The starting design is an antibody Fv set against a VapC family toxin from the type II toxin-antitoxin system of a Nitrososphaerota archaeon. All structures and binding changes described here come from computation, not from laboratory measurement.

Target sequence: MADSGRDQEHLGIDTNVLVAYLDNEHPLHPETSSLSRKSAAFCPTVIHEAYHTLVFKMKWDKQEASEVLTEVIADENNAFVNQTVRTTKVGLNMSVGHGLGGRDSLILATYLSAGLKNFLTYDKALLSLRVASYGKNSLRIRHP

Starting design: VH: EVQLVESGGGLVQPGKSLKLSCEASGFKFRRRNMHWVRQAPGRGLESVAYIFGNGLTQKYADAVKGRFTVSRDNAKNLLFLQMNILKSEDTAMYYCARLSSKDDYWGQGTMVTVSS VL: DIQMTQSPSSLPASLGDRVTINCQASQDIINLLNWYQQKPGKAPKLLIYYATNLQDGVPSRFSGSGSGRDSSFTISSLESEDIGSYYCQQSLKGPYTFGPGTKLEIK

A model of the two together, with the target as the first chain:
Amino acid sequence: MADSGRDQEHLGIDTNVLVAYLDNEHPLHPETSSLSRKSAAFCPTVIHEAYHTLVFKMKWDKQEASEVLTEVIADENNAFVNQTVRTTKVGLNMSVGHGLGGRDSLILATYLSAGLKNFLTYDKALLSLRVASYGKNSLRIRHP
Amino acid sequence: EVQLVESGGGLVQPGKSLKLSCEASGFKFRRRNMHWVRQAPGRGLESVAYIFGNGLTQKYADAVKGRFTVSRDNAKNLLFLQMNILKSEDTAMYYCARLSSKDDYWGQGTMVTVSS
Amino acid sequence: DIQMTQSPSSLPASLGDRVTINCQASQDIINLLNWYQQKPGKAPKLLIYYATNLQDGVPSRFSGSGSGRDSSFTISSLESEDIGSYYCQQSLKGPYTFGPGTKLEIK
Repeated sequence: MADSGRDQEHLGIDTNVLVAYLDNEHPLHPETSSLSRKSAAFCPTVIHEAYHTLVFKMKWDKQEASEVLTEVIADENNAFVNQTVRTTKVGLNMSVGHGLGGRDSLILATYLSAGLKNFLTYDKALLSLRVASYGKNSLRIRHP
Repeated sequence: EVQLVESGGGLVQPGKSLKLSCEASGFKFRRRNMHWVRQAPGRGLESVAYIFGNGLTQKYADAVKGRFTVSRDNAKNLLFLQMNILKSEDTAMYYCARLSSKDDYWGQGTMVTVSS
Repeated sequence: DIQMTQSPSSLPASLGDRVTINCQASQDIINLLNWYQQKPGKAPKLLIYYATNLQDGVPSRFSGSGSGRDSSFTISSLESEDIGSYYCQQSLKGPYTFGPGTKLEIK
């Protein structure tokens, strides 16, 4: 497959959106149900935070959370975006520049560096940014 | 105590349809991914279908894609397998299963026989 | 679908023997591999999960090893109750495919 438009069409997903999608008892679950028909992107920070939230805050069994998150990563319609030294440095710079927490900045930097165009979140601070940029890359920050 | 009870098996002619049901109890069914696994007489185990706890993601074995549909009703704790365009090679004991490493559970199965 | 293979397909053995069954996956499955025992007329029973972890209530004579594409299952000293079929199963990606099985027969 050539450098396809599917990489450019992947929606970068924040932890709070992923958790709402996975847990059908979550109050925001109905807003996320259409994600089953879309290509999504995830990074290590989002996956590990989702595990923590499902298990330690929402009291899912550890096995059940691990299996669901493993399936999300293994789905061929989704992309897993790695984090590198370079993206970490970009994230630190963005944290200082935008007054963001390190976690938010790392996620943004990761998705920006991967060339994603859209990022879905419920985080009000991130939504207020509306757009994040790095070099020629631009990431629109949206509500699901 | 966990229970999985399959029903709906029987004798059916090739090309016809059959719907299997599985009633679950004793655990939070809506949080658990569920599986259908079959075993032809004298043969090994074969995964058929898989559905997420949220009901939004389904996966199928290649042999049944386009003919079988897995679904669930989380309010009633029911898992379903709609089997269309049945073939003689679909003859098997069909198990409803919760296949979680460490925490698996299998029903007793329901027999489906596809024969003219 | 991830293809799973097992060897041998049939394994006659004597009481007290050390028995080993091998399993290969068509791709890297990390340690997401289970071993099941099935007695005639019964539903399968989980013995080993995550390639090496012994399920509660399973005798210590059972063990598993391996990772990536290659795994094995061992009974250190065969007992008469161990007759049955043994299946490996990957749990990386649904559908969770099984190996073709190994029939363990005691002379």

Numbering is sequential along each chain. The Fv meets a largely helical surface rich in acidic residues. In CDR-H1, VH R30 and R31 form salt bridges with target E25, and VH R32 forms one with target E64. In CDR-H2, VH Y50 and F52 rest against target E71, VH L56 lies against target Y21 and S33, and VH K59 pairs with target D75. CDR-H3 hydrogen bonds to target E67, while CDR-L3 reaches target E71, A74 and E76. Each mutant is made from, and compared with, the best design so far, termed the incumbent.

## Mutant 1: VL G94A

Predicted affinity following VL G94A is maintained. This CDR-L3 position hydrogen bonds to target E71 through its backbone, which alanine does as readily as glycine. Neighbouring VL K93 loses touch with target A74, while VH R31 gains a salt bridge with target D23. The incumbent stays.

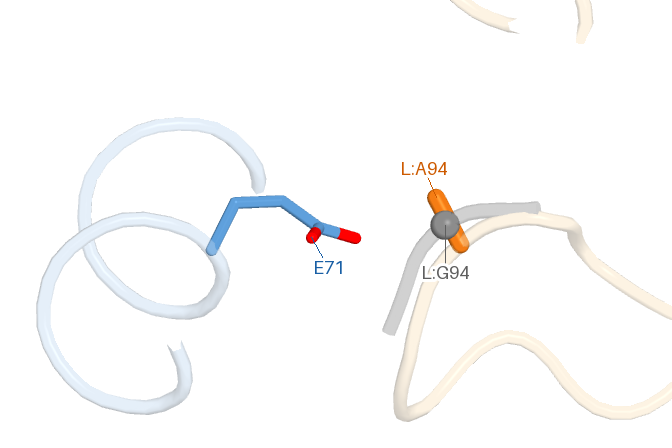
VL G94A beside target E71, with the old side chain in gray, the new one in orange and target residues in blue. These views use one predicted model apiece and draw its polar contacts as dashes; the text goes by what most predictions agree on, which may be fewer bonds.

## Mutant 2: VH T57N

VH T57N makes the Fv a better predicted binder. Threonine at this CDR-H2 position only grazes target Y21, whereas asparagine hydrogen bonds to it. The amide extends further than the threonine hydroxyl, which probably brings the tyrosine within reach. This mutant becomes the incumbent.

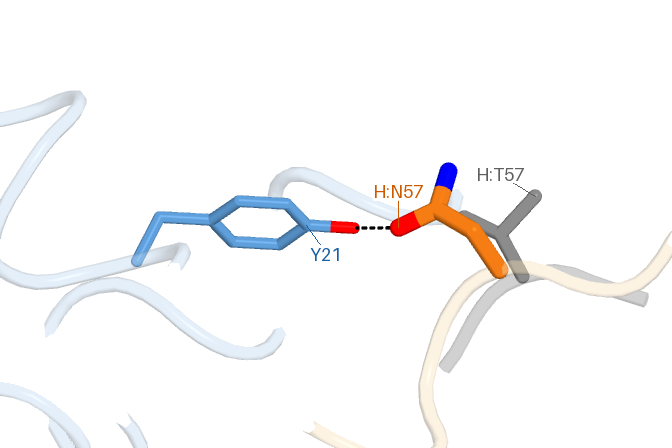
VH T57N and target Y21.

## Mutant 3: VH R30K

Introducing VH R30K is expected to leave binding intact. Like arginine, lysine lies against target E25 and forms a salt bridge with it, so either long, positive side chain appears to serve this part of CDR-H1. The incumbent keeps arginine.

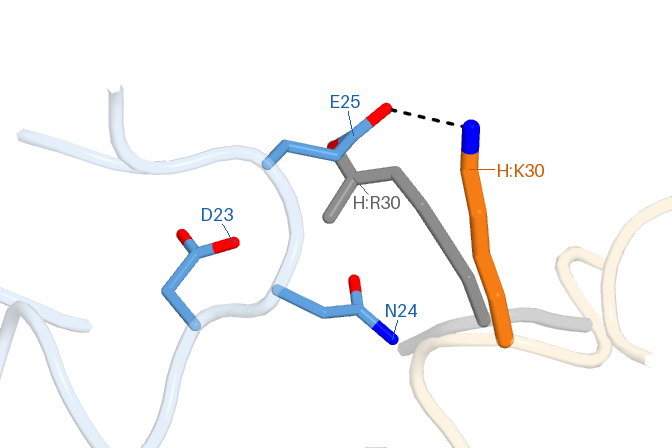
VH R30K near target D23, N24 and E25.

## Mutant 4: VH S100N

VH S100N is predicted to come out level with the incumbent. In the incumbent, this CDR-H3 serine hydrogen bonds to target E64, and asparagine does the same. VL Y96 also acquires hydrogen bonds to target E67 and E71, without evident benefit. The substitution is not retained.

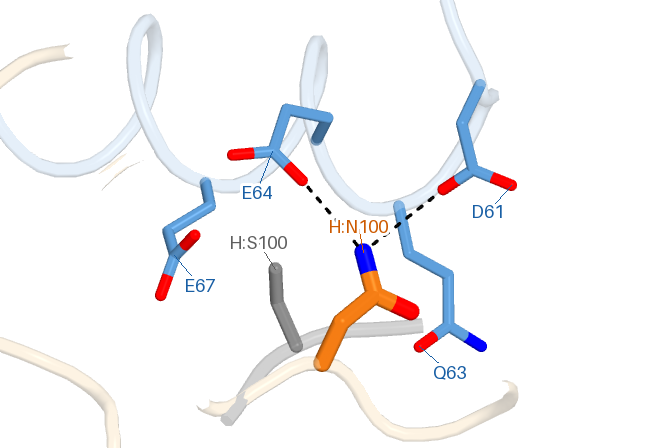
VH S100N with target D61, Q63, E64 and E67.

## Mutant 5: VH G53Y

With VH G53Y, the Fv is modelled to hold the target far less firmly. The CDR-H2 glycine makes only slight contact with target N24, and the mutant yields no reliable placement from which to read new contacts. An aromatic ring may not fit here, or the loop may need a backbone conformation that favors glycine. Glycine remains.

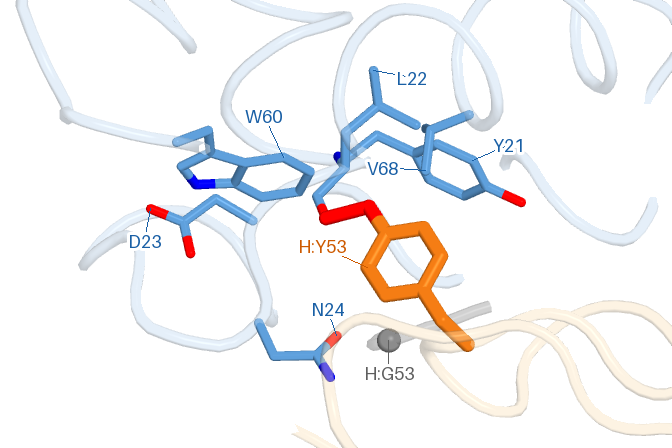
VH G53Y with target Y21, L22, D23, N24, W60 and V68.

## Mutant 6: VH N33S

Predicted affinity increases following VH N33S. Asparagine at this CDR-H1 position hydrogen bonds to target E64 through its backbone alone. Serine keeps that bond and adds one from its side chain, suggesting that a short hydroxyl donor is better placed for the carboxylate. VH N57 also settles against target Y21, although VH D103 comes near the like-charged target D61. This mutant is the new incumbent.

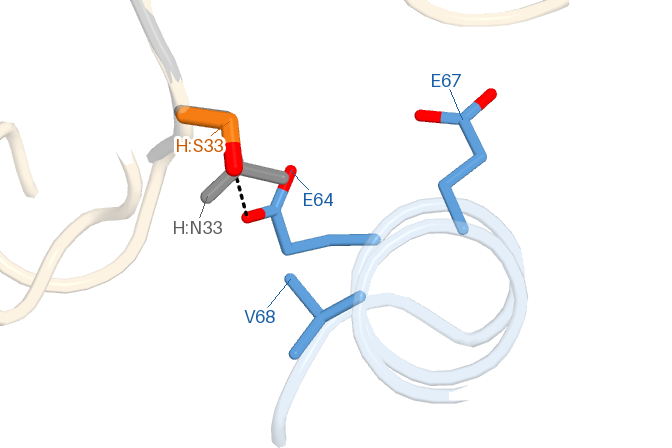
VH N33S with target E64, E67 and V68.

## Mutant 7: VH F52Y

Relative to the incumbent, VH F52Y gives a poorer predicted binder. The CDR-H2 phenylalanine nestles among target L22, V68, E71 and V72, but tyrosine merely brushes target E71, V72 and D75. The added hydroxyl probably suits this mostly nonpolar patch poorly and displaces the ring. Although VH R30 gains a salt bridge with target D23, VH S33 loses its bonds to target E64, and VH R31 its salt bridge with target E25. The mutant is set aside.

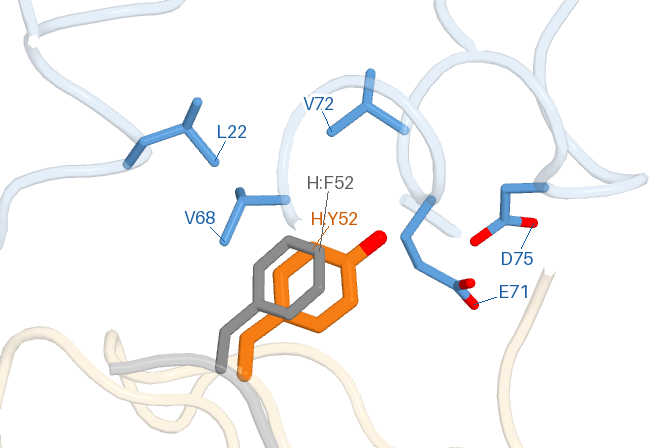
VH F52Y with target L22, V68, E71, V72 and D75.

## Mutant 8: VH L56I

Introducing VH L56I is expected to lower binding. Both isomers lie against target Y21 and S33, so the contacts of this CDR-H2 position do not explain the decline. Elsewhere, VH R31 loses its salt bridge with target E25 and VH N54 meets target L22. Leucine is kept.

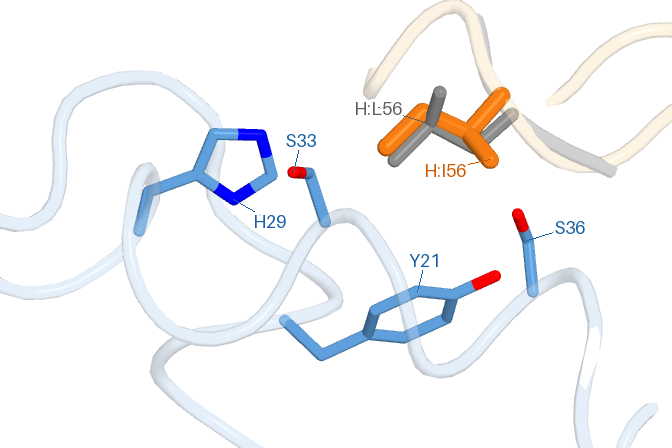
VH L56I with target Y21, H29, S33 and S36.

## Mutant 9: VH F52V

VH F52V is predicted to fall far behind the incumbent. Valine gives up the packing of phenylalanine against target L22, V68 and V72, and scarcely reaches target E71. VH R31 loses its bonds to target E25 and M58, and VH S33 its side-chain bond to target E64, though VH N57 gains one to target D75. Taken with the tyrosine mutant, this suggests that the site needs both bulk and nonpolar character. Phenylalanine stays.

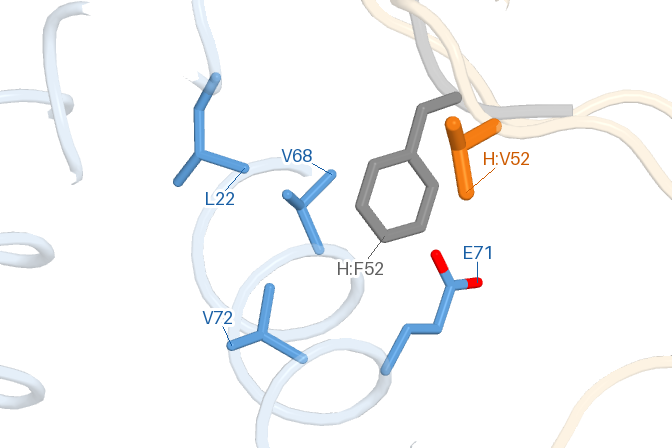
VH F52V with target L22, V68, E71 and V72.

## Mutant 10: VL Y96H

With VL Y96H, the modelled Fv holds the target more firmly. The CDR-L3 tyrosine only skims target E67, whereas histidine hydrogen bonds to target E71, and VH K59 ceases to lean on that glutamate. The smaller ring may present its donor more favorably. A bond alone is unlikely to be the whole explanation, since tyrosine bonds to the same glutamate in mutant 4 without a predicted gain. The histidine mutant becomes the incumbent.

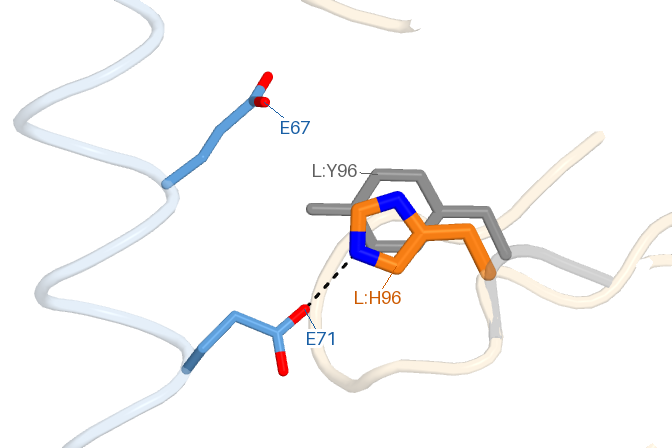
VL Y96H with target E67 and E71.

## Mutant 11: VL G94A

Predicted affinity is again maintained following VL G94A, now alongside VL H96. The backbone hydrogen bond to target E71 persists, and no other contact changes. The extra methyl group seems to be tolerated without contributing, and the incumbent stands.

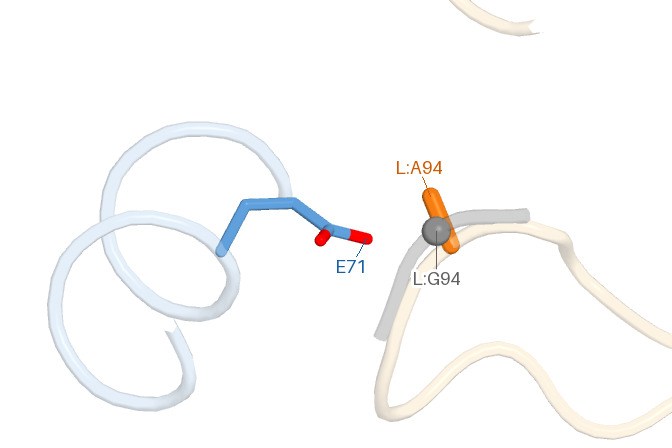
VL G94A and target E71.

## Mutant 12: VH R32G

VH R32G makes the Fv an equivalent binder in the prediction. Glycine forfeits the packing and salt bridge that this CDR-H1 arginine makes with target E64. Other changes may compensate: VH R30 hydrogen bonds to target N24, VH S101 bonds to target Q63, and VH K102 meets target D61 as VH D103 moves away from it. The substitution is not carried forward.

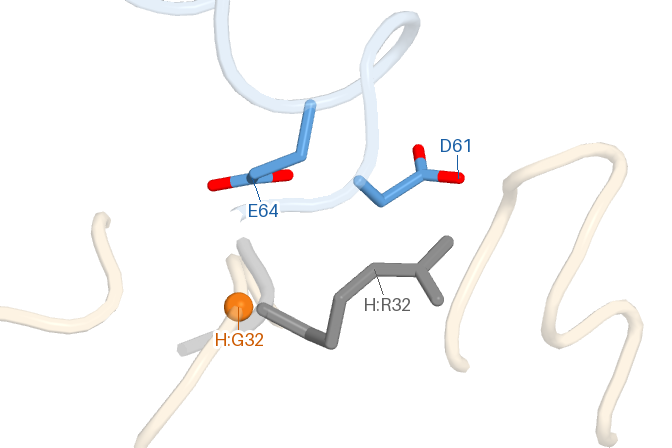
VH R32G with target D61 and E64.

## Mutant 13: VL K93S

Introducing VL K93S should leave predicted binding intact. In the incumbent, this CDR-L3 lysine rests against target A74 but no longer has the starting design's salt bridge with target E76. Serine makes only glancing contact with target E71, so the lysine's packing appears to matter little. The incumbent is unchanged.

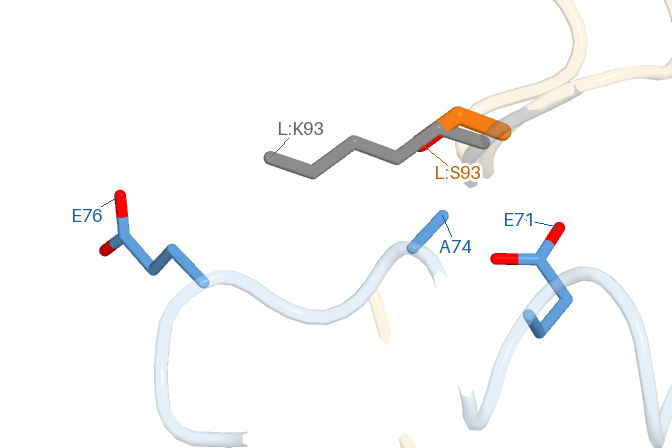
VL K93S with target E71, A74 and E76.

## Mutant 14: VH S101P

VH S101P is computed to come out level with the incumbent. Serine and proline both sit against target Q63, and VH R32 gains a salt bridge with target D61. Proline can donate no hydrogen bond, which suggests that this CDR-H3 position does not need one here. Serine is retained.

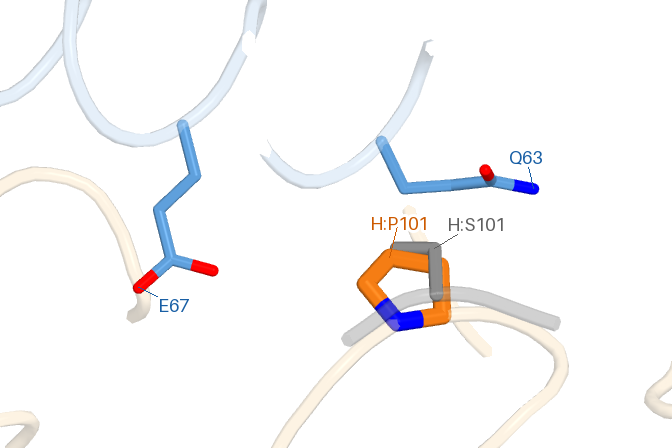
VH S101P with target Q63 and E67.

## Mutant 15: VH L56I

With VH L56I, the Fv is now predicted to hold the target just as firmly. Isoleucine keeps leucine's contact with target Y21 but loses that with target S33, and VH F52 parts from target V72. The same substitution fares worse in mutant 8, before VL Y96H, and the contacts do not account for the difference. Leucine remains.

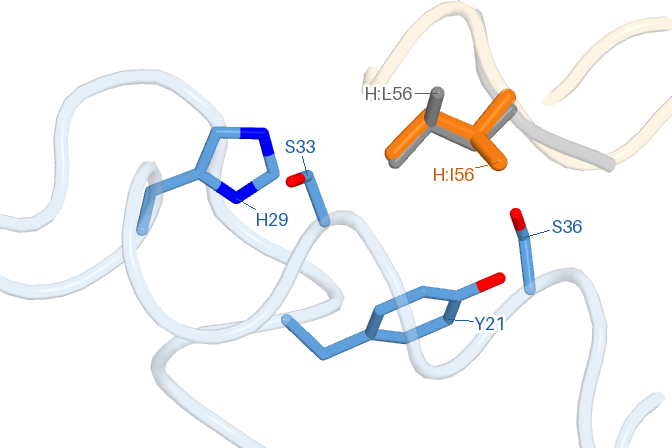
VH L56I with target Y21, H29, S33 and S36.

## The final design

The best design overall is mutant 10, which carries VH T57N, VH N33S and VL Y96H. It is predicted to bind far better than the starting design, and its interface is modelled with confidence.

Final design: VH: EVQLVESGGGLVQPGKSLKLSCEASGFKFRRRSMHWVRQAPGRGLESVAYIFGNGLNQKYADAVKGRFTVSRDNAKNLLFLQMNILKSEDTAMYYCARLSSKDDYWGQGTMVTVSS VL: DIQMTQSPSSLPASLGDRVTINCQASQDIINLLNWYQQKPGKAPKLLIYYATNLQDGVPSRFSGSGSGRDSSFTISSLESEDIGSYYCQQSLKGPHTFGPGTKLEIK

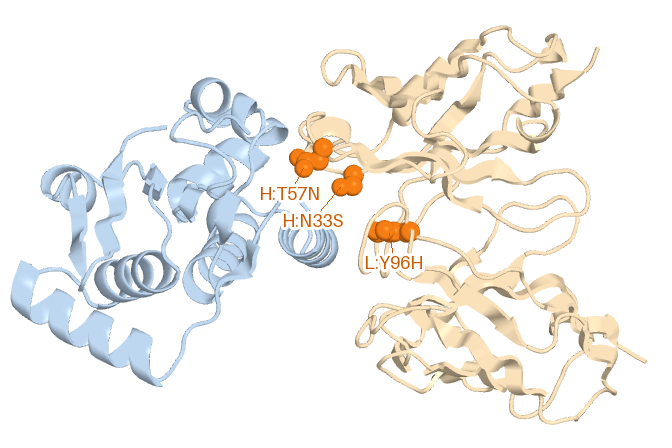
The final complex, with the target in pale blue, the Fv in pale orange and the side chains that differ from the start as orange spheres.

## What the target asks of a binder

The predictions favor a nonpolar anchor surrounded by well-placed hydrogen bonds. The anchor is phenylalanine at VH 52, set against target L22, V68, E71 and V72. Around it, they favor compact polar side chains: asparagine at VH 57 for target Y21, serine at VH 33 for target E64, and histidine at VL 96 for target E71.

Positive side chains complement the acidic surface, with arginine or lysine serving equally at VH 30, although the salt bridge from VH 32 appears dispensable. VL 93, VL 94, VH 100 and VH 101 tolerate the alternatives tried. Leucine is the safer choice at VH 56, where isoleucine is at best neutral. The predictions weigh against adding a hydroxyl to the VH 52 ring and, most strongly, against shrinking that residue to valine or replacing VH G53 with a bulky tyrosine.